Nanobody substitutions against a DUF3239 protein

The target is a DUF3239 domain-containing protein from Corynebacterium.

Target sequence: MGKTQQLYDSHPLAPAVITENTGTTVTLTALVNTNVDPALPPRWGVTSLVVKPIPNTGDKIGTRVPVTAVGAQRSTHDKNHWQTITPMPIAWATPDEDVIATARKSVPQEQWHVLDKARKKDAVIQDSKNSLVLI

Starting nanobody, numbered sequentially: QVQLVETGGGLVQPGGSLKLSCAASGSISSMVIVGWYRQAPGKQRELVATMTRRGNTNSEDSVKGRFTISRDNAKNTVYLQMNSLKPEDTAVYYCNADRSYYGLEEYWGQGTQVTVSS

Here is the predicted structure of the unmutated complex.
Amino acid sequence: MGKTQQLYDSHPLAPAVITENTGTTVTLTALVNTNVDPALPPRWGVTSLVVKPIPNTGDKIGTRVPVTAVGAQRSTHDKNHWQTITPMPIAWATPDEDVIATARKSVPQEQWHVLDKARKKDAVIQDSKNSLVLI
Amino acid sequence: QVQLVETGGGLVQPGGSLKLSCAASGSISSMVIVGWYRQAPGKQRELVATMTRRGNTNSEDSVKGRFTISRDNAKNTVYLQMNSLKPEDTAVYYCNADRSYYGLEEYWGQGTQVTVSS
């Protein structure tokens, strides 16, 4: 199994949407499960990452971007929850449009709708650039 | 702009087979990805199988080896062959297609009921 496939297999797939476009950067806003244990009912949070335009991906606001939700750090005082989660676009790991399209369809439809509702509030987008925003 | 209409659902005994059809009012060959979803009572709609424009298929683990997605571009029709049906497969099955890579031109059918019971 290659390095790209290993990362994908070990980290949950999540929805992200382009919410801002400055011409030189885009803001990627993602819905992520903050529970370390995936068997629990999801505890939804939003996180945003400001990045250069993503290869082989549209840059329009509303563009749906499948990501892997990489838990980066757990709290030493609350081991049940992620302190930080990094949304990594599938497109960073592969140029294969079939893999990217399949990943987008594999994200449960409810999650796209939850993210769409949350991102209507600009405060959620801005606050999520610095920390996980629980919703 | 594109209408999808599912047919072929019905009542079937466990172990039986059904073939679902999804007729499109427009070109299926121009879709980036087509697929089938299902929704059982009290559950969220879940992906069953997809096929990309290039013909690559993917299926949910619970249906692998039993369900096969296919298409006929000349007839603008997508199929789901369902074999070895189980009561757990009981659901409304929906056809789905995207014209754009980014999910901005997505189409859904109205659904067809599949019921697997003795």

All structures here are computer models, and every effect on binding is predicted from them rather than measured.

Q: What do I33V in the nanobody's CDR1 and T52N in CDR2 do together?

A: The design is predicted to bind much more weakly, and the starting sequence remains the baseline. I33 lies against A101 and K105 on a target helix, while T52 hydrogen-bonds to target D98. The variant cannot be placed reliably on the target, and neither substitution can be singled out as the cause.

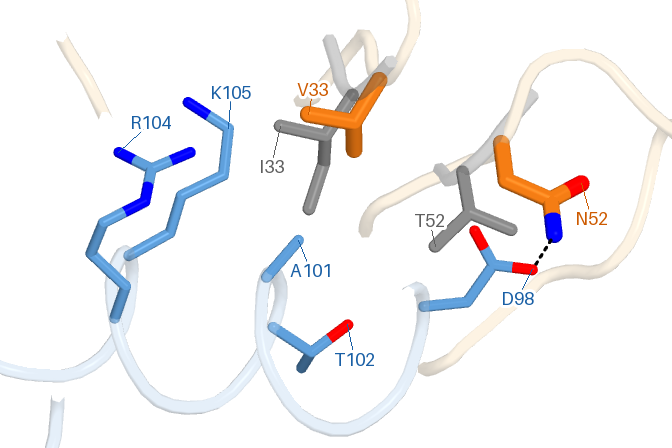
I33V and T52N near target D98, A101 and K105, with old side chains gray, new ones orange and target residues blue. Here and below, any dashes link polar atoms that lie close in one sampled model; the discussion ignores those that don't recur across predictions.

Q: What about R54F, in CDR2?

A: The predicted effect is strongly negative, so the baseline stands. R54 forms a salt bridge with target E97 and rests against target D98. The variant has no dependable pose, plausibly because an uncharged ring is a poor partner for this acidic patch.

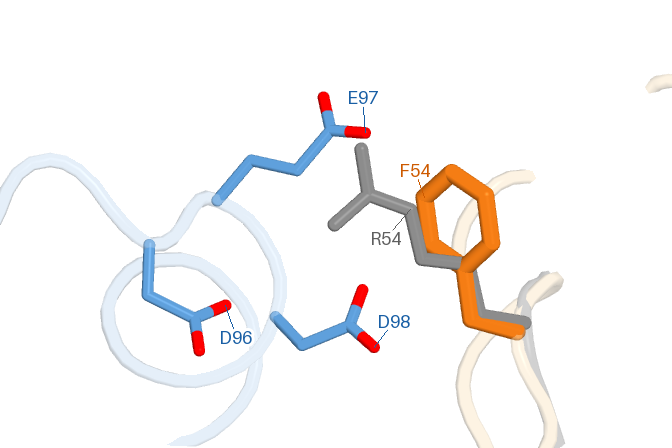
R54F laid onto the earlier pose, beside target D96, E97 and D98.

Q: How does R53H in CDR2 fare with Y102A in CDR3?

A: Predicted binding is about the same, and neither is kept. H53 loses the arginine's salt bridge to target E97. A102 gives up target T57 and G58 but retains T63 and the backbone hydrogen bond to R64. New contacts may compensate: binder R54 pairs with target D98, and binder L104 meets target G62.

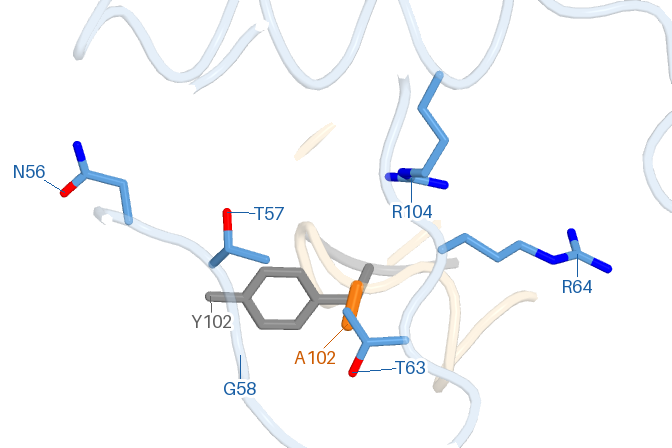
Y102A near target T57, G58, T63 and R64.

Q: What follows from L104P, in CDR3?

A: The design scores level with the baseline and is set aside. Leucine only grazes target G62 and proline makes no lasting contact, so there seems little to lose. Elsewhere, binder R54 gains a salt bridge to target D96.

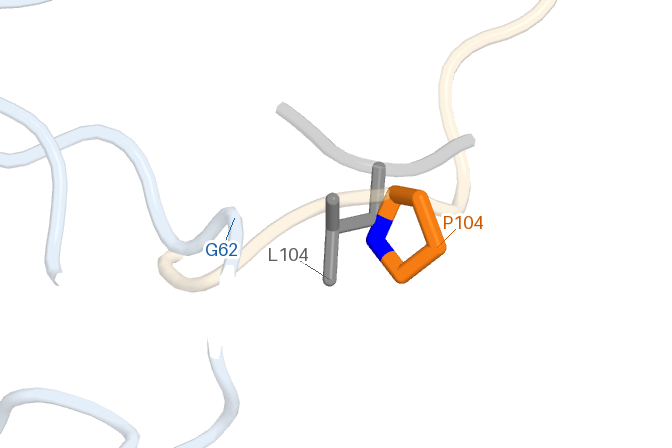
L104P beside target G62.

Q: Suppose CDR3 takes both S100D and Y101F?

A: The pair is predicted to boost binding and becomes the baseline. Where serine only brushes target R104, D100 makes a backbone hydrogen bond to it. F101 keeps the tyrosine's contacts with target E97 and R104 and adds A101. Negative charge near an arginine and a less polar ring against the helix could each help, but their effects are not separated.

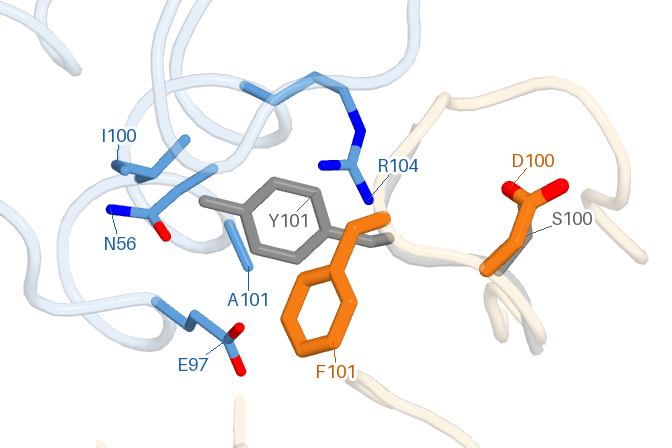
S100D and Y101F near target E97, A101 and R104.

Q: What happens with I33L in CDR1 plus E106D in CDR3?

A: This design scores far below the baseline and is dropped. Beforehand, I33 sits against target A101 and K105, and E106 forms salt bridges with target R64 and K105. Afterwards, no reliable pose emerges. Altered branching at 33, a shorter reach at 106, or both could be responsible.

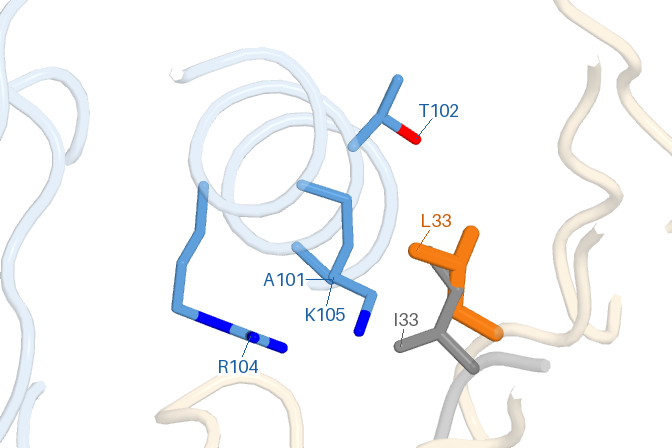
I33L near target A101, T102 and K105.

Q: And L104Y, in CDR3?

A: It is predicted to bind more tightly and is carried forward. In this baseline, leucine touches target K60, G62 and T63. Tyrosine keeps K60 and T63 and adds a hydrogen bond to T63, on a target strand. That bond may contribute, though contacts also disappear, including those from binder Y37 to target Q109 and the K105 side chain.

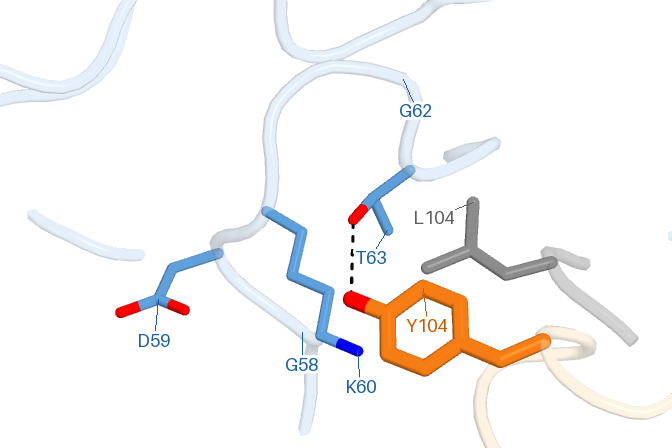
L104Y beside target K60, G62 and T63.

Q: What does Y104H do at the same position?

A: The predicted effect is negative, so tyrosine stays. Histidine rests only on target G62, giving up K60 and T63, while binder Y102 regains T63. The smaller ring may fit less well here, but lost contacts are an incomplete explanation, since proline earlier matched leucine with no lasting contact.

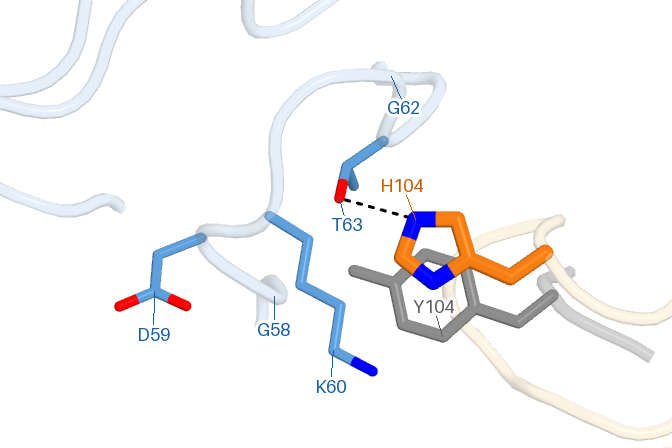
Y104H beside target K60, G62 and T63.

Q: How does the design respond to T50D, in CDR2?

A: The substitution is predicted to diminish binding sharply and is discarded. Threonine lies against target K105, whereas aspartate hardly reaches it despite the opposite charge. Binder I33 also loses target A101, and binder N56 loses its hydrogen bond to target D98. A carboxylate may be costly to bury here without a salt bridge.

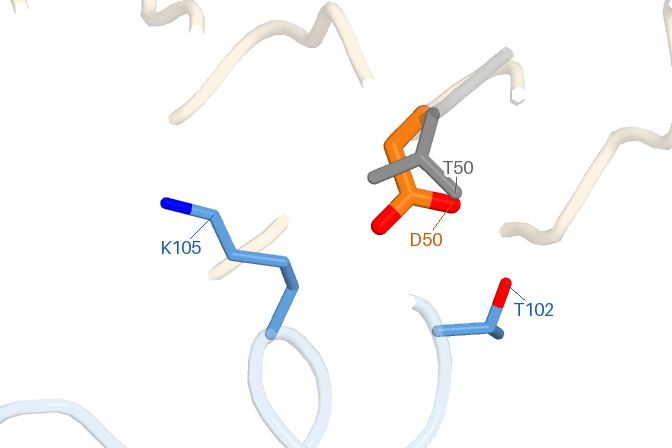
T50D near target T102 and K105.

Q: What comes of F101P, in CDR3?

A: It scores above the baseline and replaces it. Proline keeps target E97, I100 and the backbone hydrogen bond to R104, trading N56 for A101. Binder V32 now meets target E97, and binder R53 gains salt bridges to target E97 and D98, while binder Y37, N56 and N58 lose contacts. The compact ring may stiffen CDR3 and settle it against the helix.

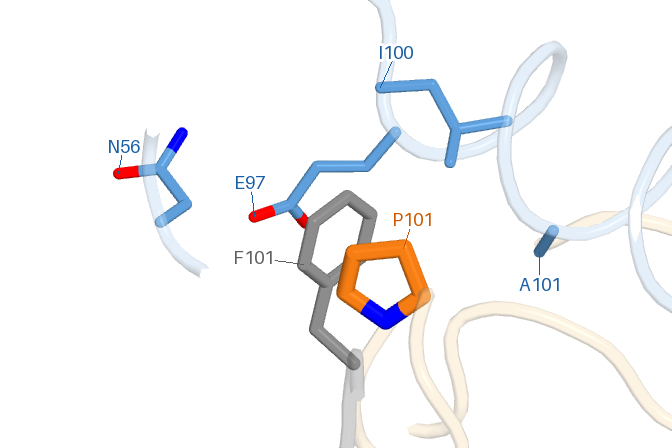
F101P near target N56, E97, I100 and A101.

Q: What if R53N in CDR2 accompanies E106R in CDR3?

A: The design is predicted to bind more weakly, and both are left behind. N53 loses the salt bridges to target E97 and D98. R106 replaces a salt bridge to target K105 with a positive charge close to target R104 and K105. Repulsion is a plausible cause, especially as R53 was replaced earlier without net cost, but this pair cannot establish it.

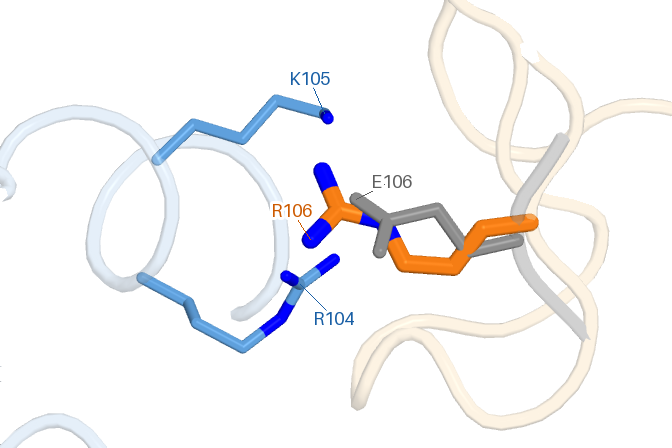
E106R near target R104 and K105.

Q: How does G103Q, in CDR3, compare?

A: It scores far below the baseline, so glycine stays. Glycine only skims target R104, and glutamine finds no stable partner. Binder Y102 loses target T63, and binder R53 and R54 lose bonds to target D98. Glycine may permit a loop shape that glutamine disfavors.

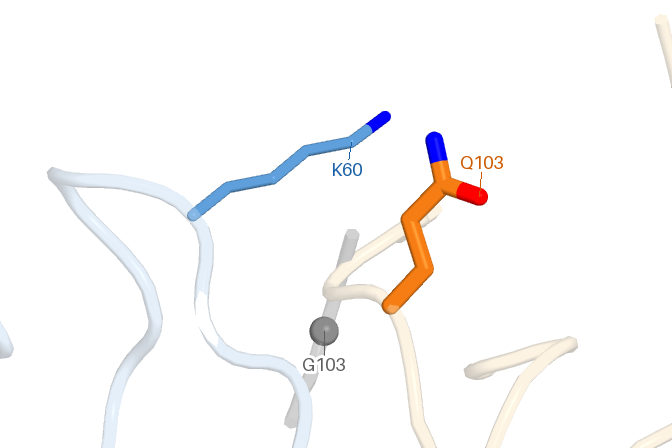
G103Q near target K60, with the old binder laid onto the new pose.

Q: What is the effect of D98P in the binder's CDR3?

A: The predicted effect is strongly negative, and aspartate is retained. Binder D98 forms salt bridges with target R104 and K105, whereas proline scarcely meets K105. Binder R53 and R54 also lose bonds to the target's own D98, though some contacts appear elsewhere. Both the missing charge and a constrained backbone could matter.

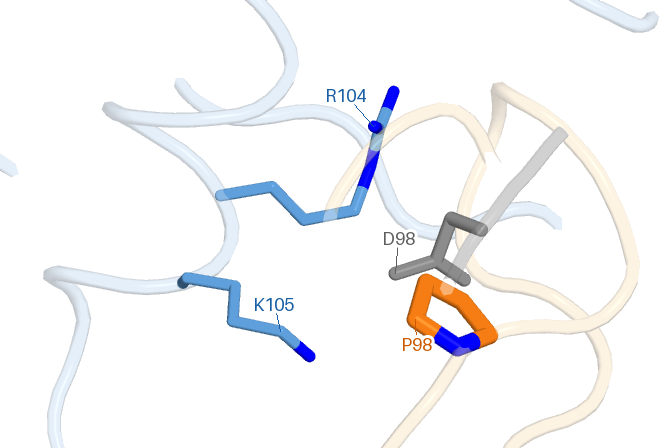
Binder D98P beside target R104 and K105.

Q: Where does N58I, in CDR2, leave the design?

A: Predicted binding is essentially unchanged, so the baseline holds. Isoleucine packs against target T102, which asparagine only brushes, but binder L47 loses target K105. The gain and loss may cancel.

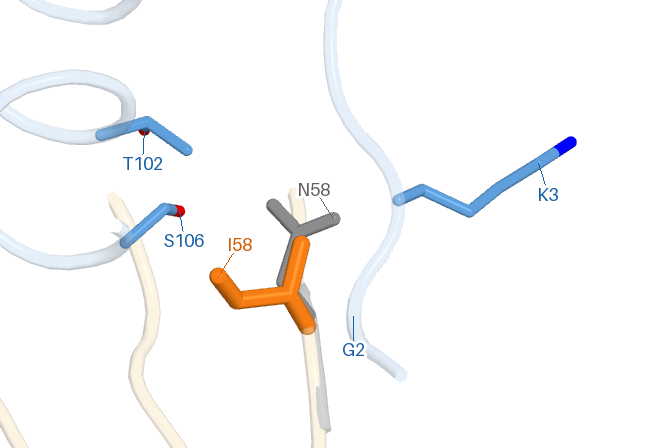
N58I near target T102 and S106.

Q: What does I33L do alone?

A: It is predicted to diminish binding and is not adopted. Leucine keeps target A101 and K105 but loses T102, and binder R54 loses its backbone hydrogen bond to target D98. The two side chains are isomers, which suggests that shape matters against this helix.

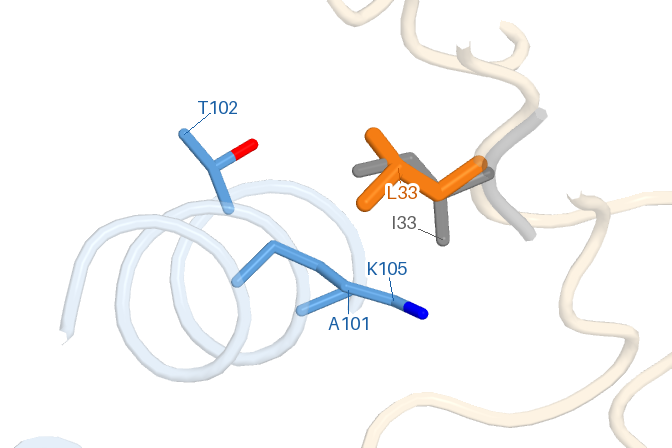
I33L against target A101, T102 and K105.

Q: What about Y102E, in CDR3?

A: The design scores below the baseline, and tyrosine remains. The ring spans target N56, T57, T63, P66 and I100. Glutamate keeps only T63 and adds a hydrogen bond to the backbone of target G58, while binder P101 loses target I100 and A101. Since alanine was tolerated in an earlier pair, the added charge may matter as much as the missing ring.

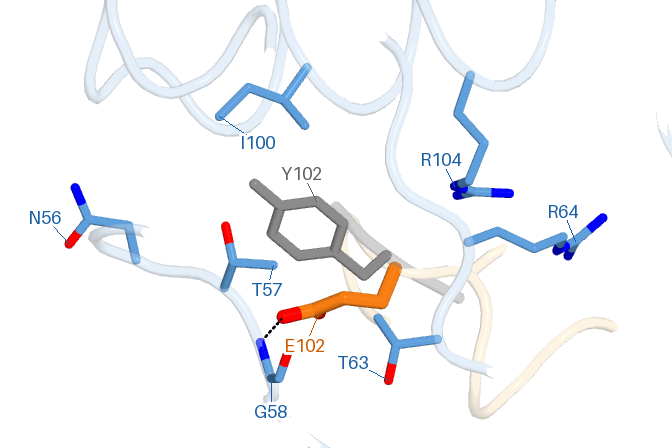
Y102E near target N56, T57, G58, T63 and I100.

Q: What happens with Y104S, in CDR3?

A: Predicted binding is about the same, and the baseline is kept. Tyrosine touches target T57, K60 and T63, hydrogen-bonding to T63 and the T57 backbone, while serine holds none of these. Binder Y37 gains a hydrogen bond to target K105, and binder Y102 reaches target V65. The contacts do not readily explain why serine matches tyrosine here when histidine fell short earlier.

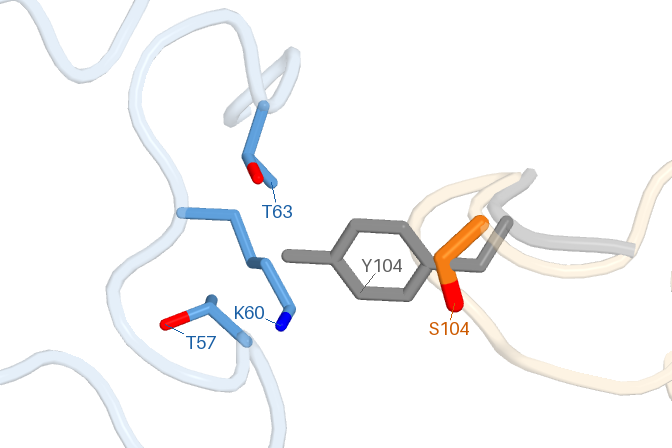
Y104S beside target T57, K60 and T63.

The best design carries S100D, Y101P (by way of phenylalanine) and L104Y. It has a confidently modelled interface and is predicted to bind far more tightly than the start.

Its sequence: QVQLVETGGGLVQPGGSLKLSCAASGSISSMVIVGWYRQAPGKQRELVATMTRRGNTNSEDSVKGRFTISRDNAKNTVYLQMNSLKPEDTAVYYCNADRDPYGYEEYWGQGTQVTVSS

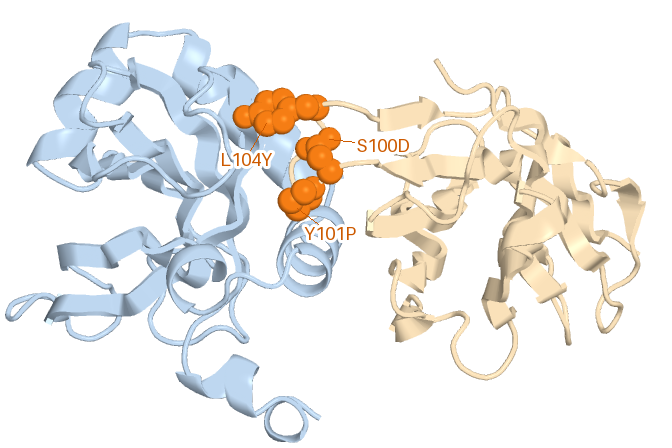
The final complex, with the target pale blue, the binder pale orange and side chains that differ from the start as orange spheres.

What does this target want? The predictions favor matching the charges along its helix from E97 to K105. The acidic end, with neighboring D96, takes binder R54 and R53, of which R53 appears more dispensable, and binder T52 hydrogen-bonds to target D98. The basic end, R104 and K105, takes binder D98 and E106, with N96 adding a hydrogen bond. Between the ends, the predictions favor close nonpolar packing from isoleucine at binder position 33 and proline at 101.

Beside the helix, binder Y102 and Y104 cover the target's loop and strand around T57 and T63, although serine does about as well at 104. The predictions also favor keeping binder G103 and an uncharged T50. They weigh against leucine at 33, aspartate at 50, phenylalanine at 54, proline at 98, glutamate at 102, glutamine at 103, histidine at 104 and, less certainly, positive charge at 106.